How can a small protein grip a surface that mixes aromatic rings, charged side chains and exposed backbone? Rings offer room for packing, while polar groups need well-placed partners to make up for the water they lose. The target here is an N-acetylmuramidase domain-containing protein from Leptolyngbya sp. 'hensonii'.

Target sequence: MINVSVATIKAVVEVETSGGGFLPDGRPKILFEAHYFSYYTNHVYDDSHPNISSYSWNRSLYIGGAAEYNRLNQAIALNRTAALMSASWGLGQIMGDNFRAAGYANVEAFVKDMYESAGKQLQAMVNFIRANSLDDELRRQDWAGFANGYNGPAYRQNQYDLKLKAAYERFISRG

Starting binder: ERLLFPGPEPPSREFLRELRRMYREEYGPESDDFADVDDDDPESLEEAFDSGSERFREFLRRQSRRYSRQFRVI

All structures here are computed, as is every verdict on whether binding improves, declines or holds. Each step makes swaps in the binder and is compared with the reference, the best design so far.

Problem: What does swapping proline 6 to serine do in the loop after the first strand?

Solution: It brings a predicted gain, and the variant becomes the reference. Proline only grazes the target's Glu33 and Tyr36, whereas serine hydrogen-bonds to Tyr36, as the backbone of binder Leu4 now does too. The new bonds or a freer backbone may be responsible.

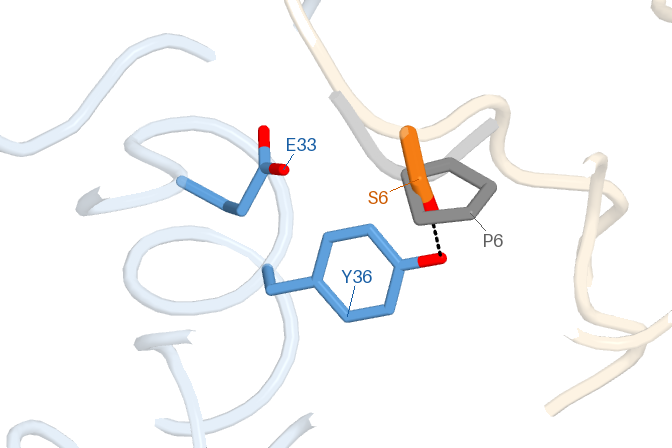
Proline 6 to serine beside Glu33 and Tyr36, with the old side chain gray, the new one orange and target residues blue. These views use one predicted model apiece and draw its polar contacts as dashes; the text goes by what most predictions agree on, which may be fewer bonds.

Problem: How do leucine 4 to glutamine, glutamate 14 to threonine and serine 68 to glutamate fare together?

Solution: The modelled interaction gets much weaker. Yet all three add hydrogen bonds to the target: Gln4 to the backbone of Tyr55 and Trp57, Thr14 to Gln157, and Glu68 to Asn98. Packing against the target's Tyr39, Arg59 and Phe128 is lost elsewhere, which may outweigh them.

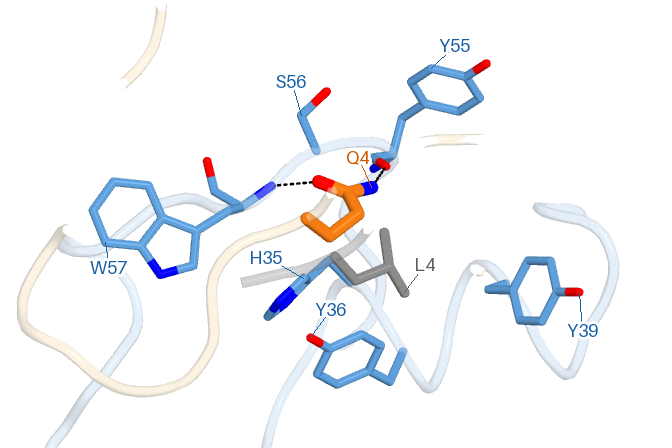
Leucine 4 to glutamine near the target's His35, Tyr36, Tyr55 and Trp57.

Problem: What about arginine 2 to lysine, glutamate 9 to asparagine and arginine 66 to glutamate?

Solution: The predicted loss is large, and the binder cannot be placed reliably. In the reference, Arg2 lies against the target's Tyr39 and Tyr55, Glu9 skims Trp57, and Arg66 forms a salt bridge with Glu137. Reversing that last charge could cause repulsion, though no swap is isolated.

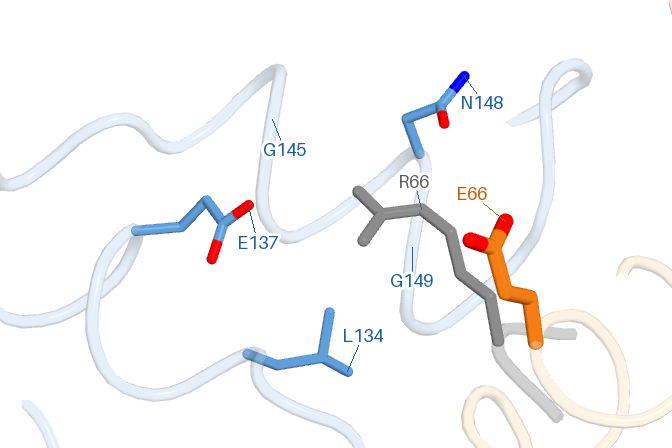
Arginine 66 to glutamate, overlaid on the earlier pose near the target's Glu137 and Gly149.

Problem: Where do proline 11 to alanine, phenylalanine 15 to glutamine and arginine 66 to asparagine lead?

Solution: This variant ranks far lower, with no dependable docked structure. The swaps remove the rings resting on the target's Trp57 and Pro153, along with the charge facing Glu137. Any of these losses could contribute.

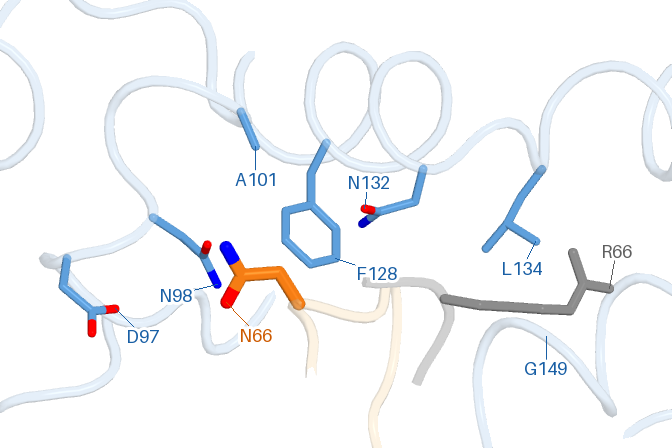
Arginine 66 to asparagine, overlaid on the earlier pose near the target's Asn132, Leu134 and Gly149.

Problem: What follows from serine 12 to histidine, tyrosine 67 to methionine and glutamine 70 to serine?

Solution: Binding is less likely, by the model. His12 reaches the target's Gln157, but Ser70 loses the hydrogen bond to Asn151. Met67 makes only a backbone bond to the target's Gly149, where tyrosine bonds to Asn148 and covers Gly149, Gly152 and Pro153. A flat ring may suit that exposed backbone better.

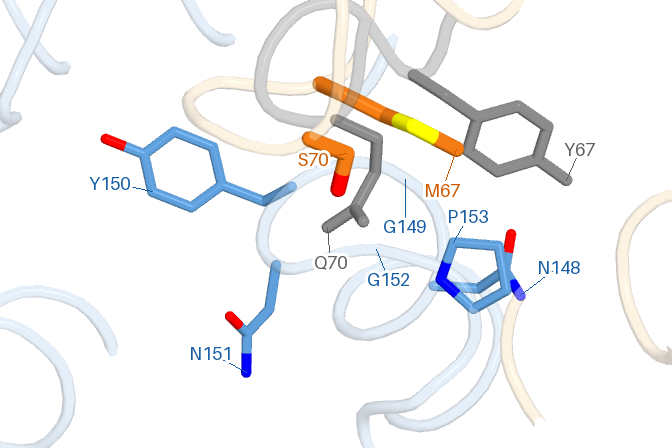
Tyrosine 67 to methionine and glutamine 70 to serine along the target's Asn148 to Pro153.

Problem: How does the binder take glutamate 1 to aspartate, arginine 2 to leucine and glutamate 9 to threonine?

Solution: Its ranking holds about level, so the reference stays. Leu2 keeps the packing on the target's Tyr39 but lets go of Tyr55, while positions 1 and 9 make little contact before or after. Arginine thus seems replaceable in this combination.

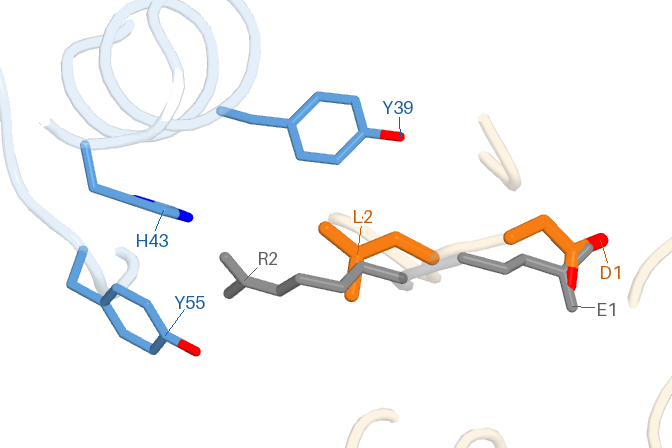
Arginine 2 to leucine and glutamate 1 to aspartate near the target's Tyr39, His43 and Tyr55.

Problem: What comes of glutamate 1 to arginine, leucine 4 to aspartate and glutamine 70 to arginine?

Solution: A large predicted loss, with the binder's position left uncertain. Glu1 only brushes the target's Tyr39, and Gln70 bonds to the backbone of Asn151. Leu4, however, nestles against the target's His35 and Tyr36, where burying a charge is plausibly costly.

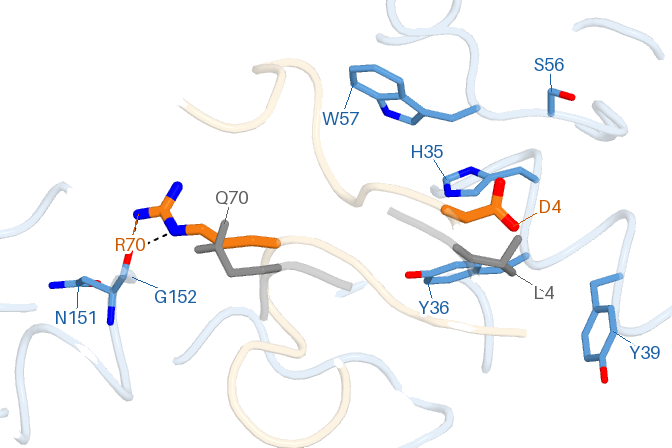
Leucine 4 to aspartate and glutamine 70 to arginine near the target's His35, Tyr36 and Asn151.

Problem: What does arginine 2 to tyrosine do in the first strand?

Solution: The variant ranks lower. Tyr2 packs against the target's Tyr39 and His43 and hydrogen-bonds to His43 and Tyr55, but binder Leu4 and Ile74 lose their backbone bonds. Those bonds also vanish in the Leu2 variant without penalty, so the contacts leave this drop unexplained.

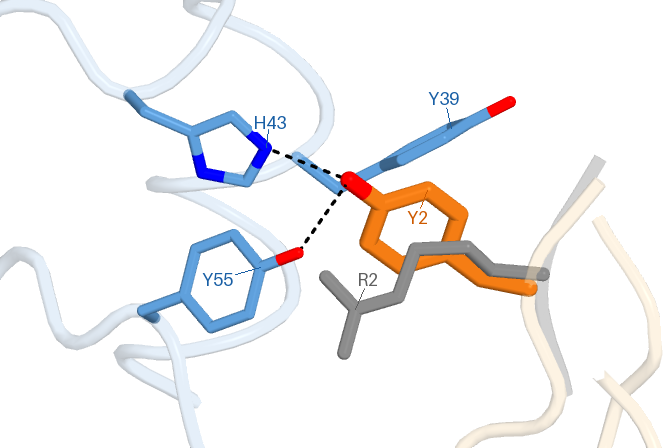
Arginine 2 to tyrosine beside the target's Tyr39, His43 and Tyr55.

Problem: How does glutamine 70 to arginine fare alone?

Solution: Predicted binding is essentially unchanged, and the swap is not kept. Arginine retains the bond to the backbone of the target's Asn151 and adds one to its side chain. This points to positions 1 and 4 in the earlier triple swap.

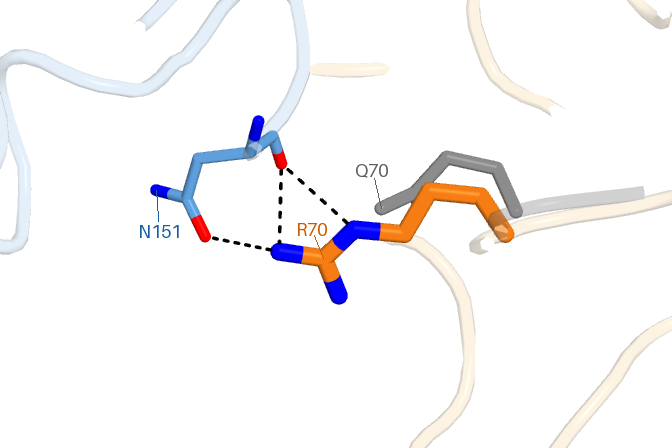
Glutamine 70 to arginine beside the target's Asn151.

Problem: What is the effect of leucine 4 to serine?

Solution: The modelled interaction weakens. Serine hardly reaches the target's His35 and Tyr36, and both leucine's packing and the backbone bond to Tyr36 disappear. These rings appear to favor a medium-sized nonpolar partner.

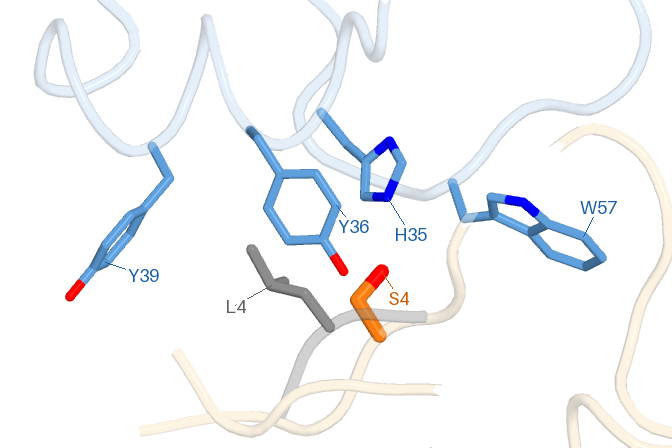
Leucine 4 to serine near the target's His35 and Tyr36.

Problem: What happens with glutamate 46 to isoleucine in the second helix?

Solution: It ranks higher and becomes the reference. Neither side chain steadily touches the target, and the salt bridge from binder Arg66 to target Glu137 is among the contacts lost. The interface does not explain the gain, which might come from within the binder's fold.

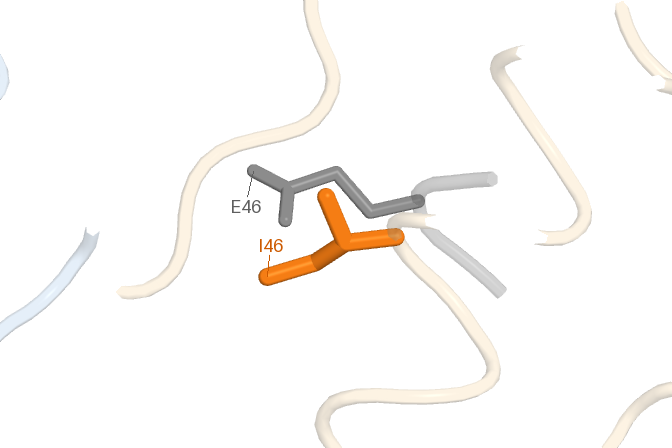
Glutamate 46 to isoleucine, with no target residue near enough to draw.

Problem: What does arginine 66 to lysine do in the third helix?

Solution: The prediction scarcely moves, so arginine stays. Both side chains only skim the target's Asn148 and Gly149, and the positive charge is preserved.

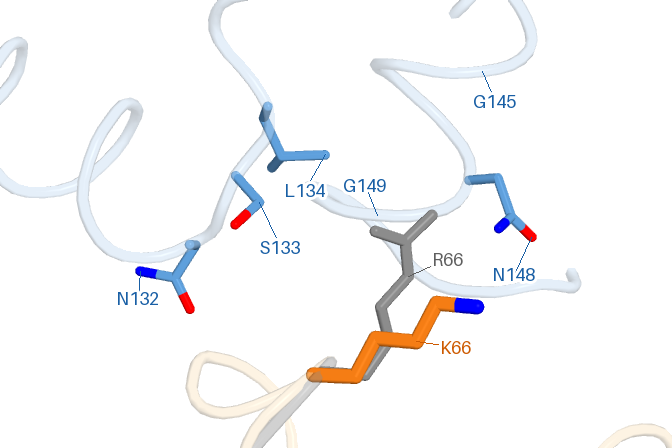
Arginine 66 to lysine near the target's Asn148 and Gly149.

Problem: How do serine 6 to valine, tyrosine 23 to phenylalanine and glutamine 70 to aspartate combine?

Solution: They give a predicted gain, and all three enter the reference. Val6 and Asp70 give up hydrogen bonds to the target's Tyr36 and Asn151, so those bonds seem dispensable, and position 23 stays off the interface. Binder Leu4 regains its backbone bond to target Tyr36, and binder Pro8 settles against target Leu31. Better seating may be the cause, but no single swap can be credited.

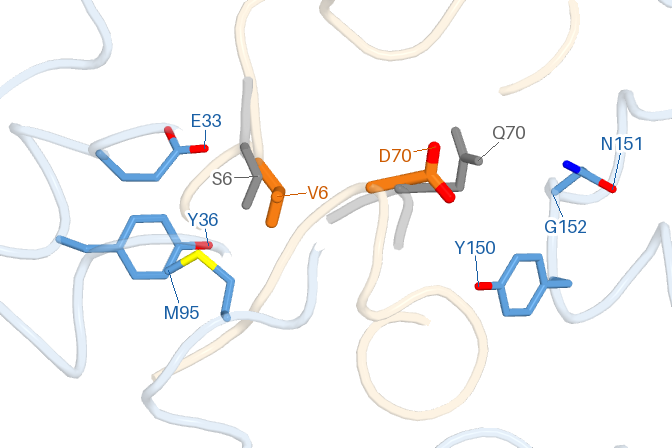
Serine 6 to valine and glutamine 70 to aspartate near the target's Glu33, Tyr36, Met95 and Asn151.

Problem: What about isoleucine 74 to lysine, at the end of the second strand?

Solution: It ranks about the same and is not adopted. Lysine still lies against the target's Tyr39 and Tyr40. It trades packing on Tyr36 and a backbone bond to Tyr39 for a hydrogen bond to Tyr40 and a salt bridge with Asp97, apparently an even exchange.

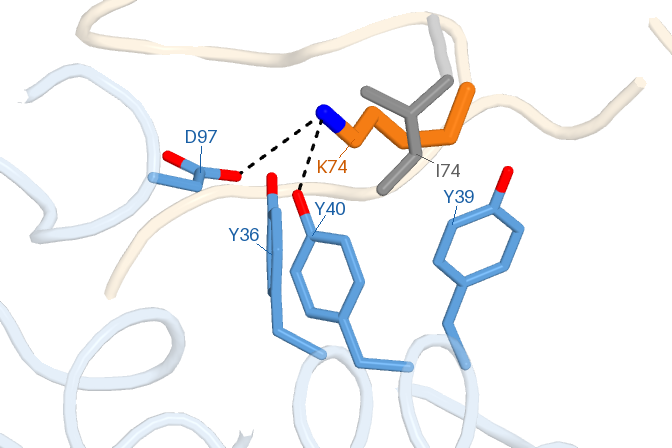
Isoleucine 74 to lysine among the target's Tyr36, Tyr39, Tyr40 and Asp97.

Problem: What results from phenylalanine 5 to tryptophan, tyrosine 67 to glutamine and aspartate 70 to asparagine?

Solution: The model finds binding less likely. Trp5 preserves the contacts with the target's His35 and Trp57, and Asn70 restores a bond to Asn151. Gln67, though, loses tyrosine's bond to the target's Asn148 and its packing on Gly152 and Pro153. The missing ring is again a suspect, though never tested alone.

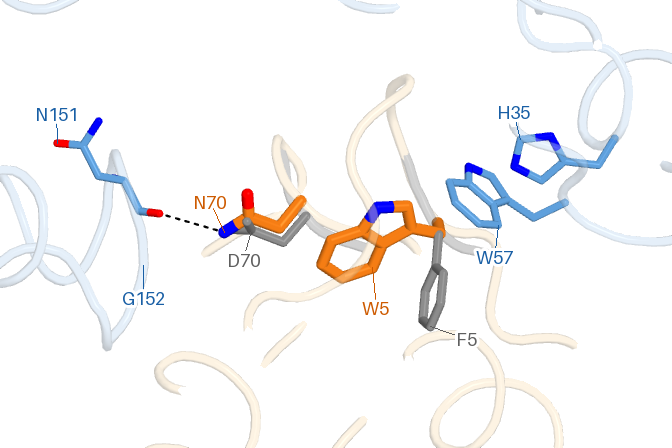
Phenylalanine 5 to tryptophan and aspartate 70 to asparagine near the target's His35, Trp57 and Asn151.

Problem: How do leucine 4, glycine 7 and glutamate 43 fare when each is swapped to tyrosine?

Solution: The predicted loss is steep, and no trustworthy binding arrangement emerges. In the reference, Leu4 sits against the target's His35 and Tyr36, Glu43 touches Trp57, and the Gly7 backbone bonds to Glu33, Trp57 and Tyr62. Bulky rings probably crowd this close fit.

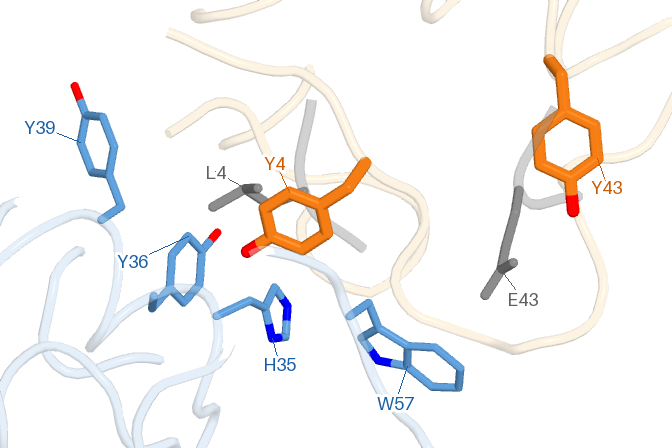
Leucine 4 and glutamate 43 to tyrosine near the target's His35, Tyr36 and Trp57.

Problem: What does glutamate 14 to threonine do alone in the first helix?

Solution: Modelled binding holds steady, and glutamate stays. Threonine keeps the packing and hydrogen bond with the target's Gln157 and adds contact with Ala154. It is therefore an unlikely cause of the earlier loss alongside Gln4 and Glu68.

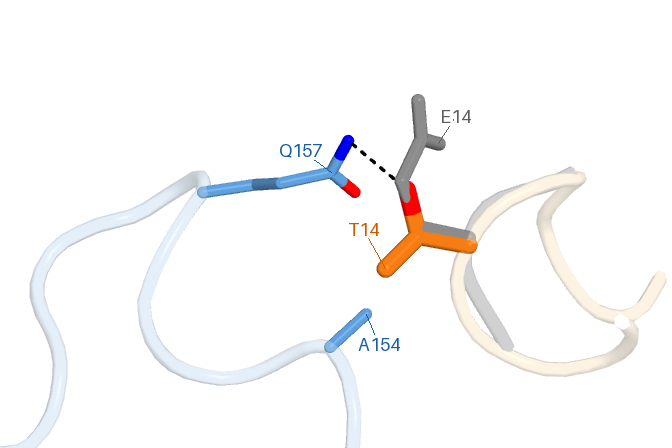
Glutamate 14 to threonine beside the target's Ala154 and Gln157.

The best design carries Val6, Phe23, Ile46 and Asp70. It ranks far higher than the start, and its interface is predicted with confidence.

Final binder: ERLLFVGPEPPSREFLRELRRMFREEYGPESDDFADVDDDDPESLIEAFDSGSERFREFLRRQSRRYSRDFRVI

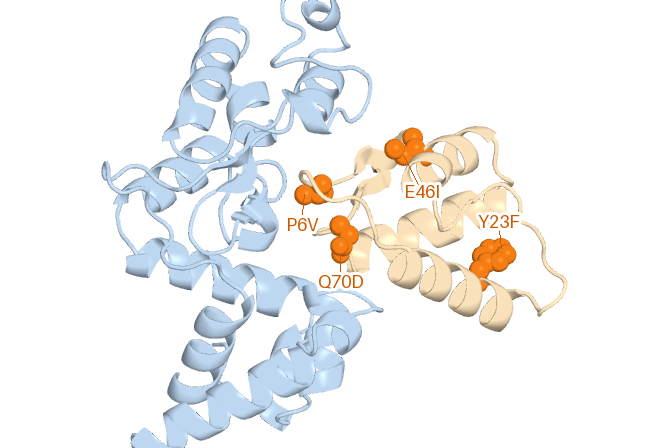
The final complex, with the target pale blue, the binder pale orange and side chains that differ from the start as orange spheres.

The predictions favor a binder that covers the target's aromatic patch, with leucine at position 4 against His35 and Tyr36, a ring at 5 against Trp57, and glycine at 7 letting the backbone approach closely. Binder Arg2 and Ile74 cover target Tyr39, with leucine and lysine, respectively, tolerated. Binder Arg72, never varied, pairs with target Asp97.

Around the target's Gly152 and Pro153, the favored designs keep rings at binder positions 15 and 67 and a positive charge nearby at 66, though the evidence comes mostly from combined swaps. Positions 14 and 70 are more forgiving, and nonpolar residues at 23 and 46 may help from outside the interface. The predictions discourage tyrosine at 2, small, polar or bulky replacements at 4, and bulk at 7. Extra hydrogen bonds alone are a poor guide to predicted binding.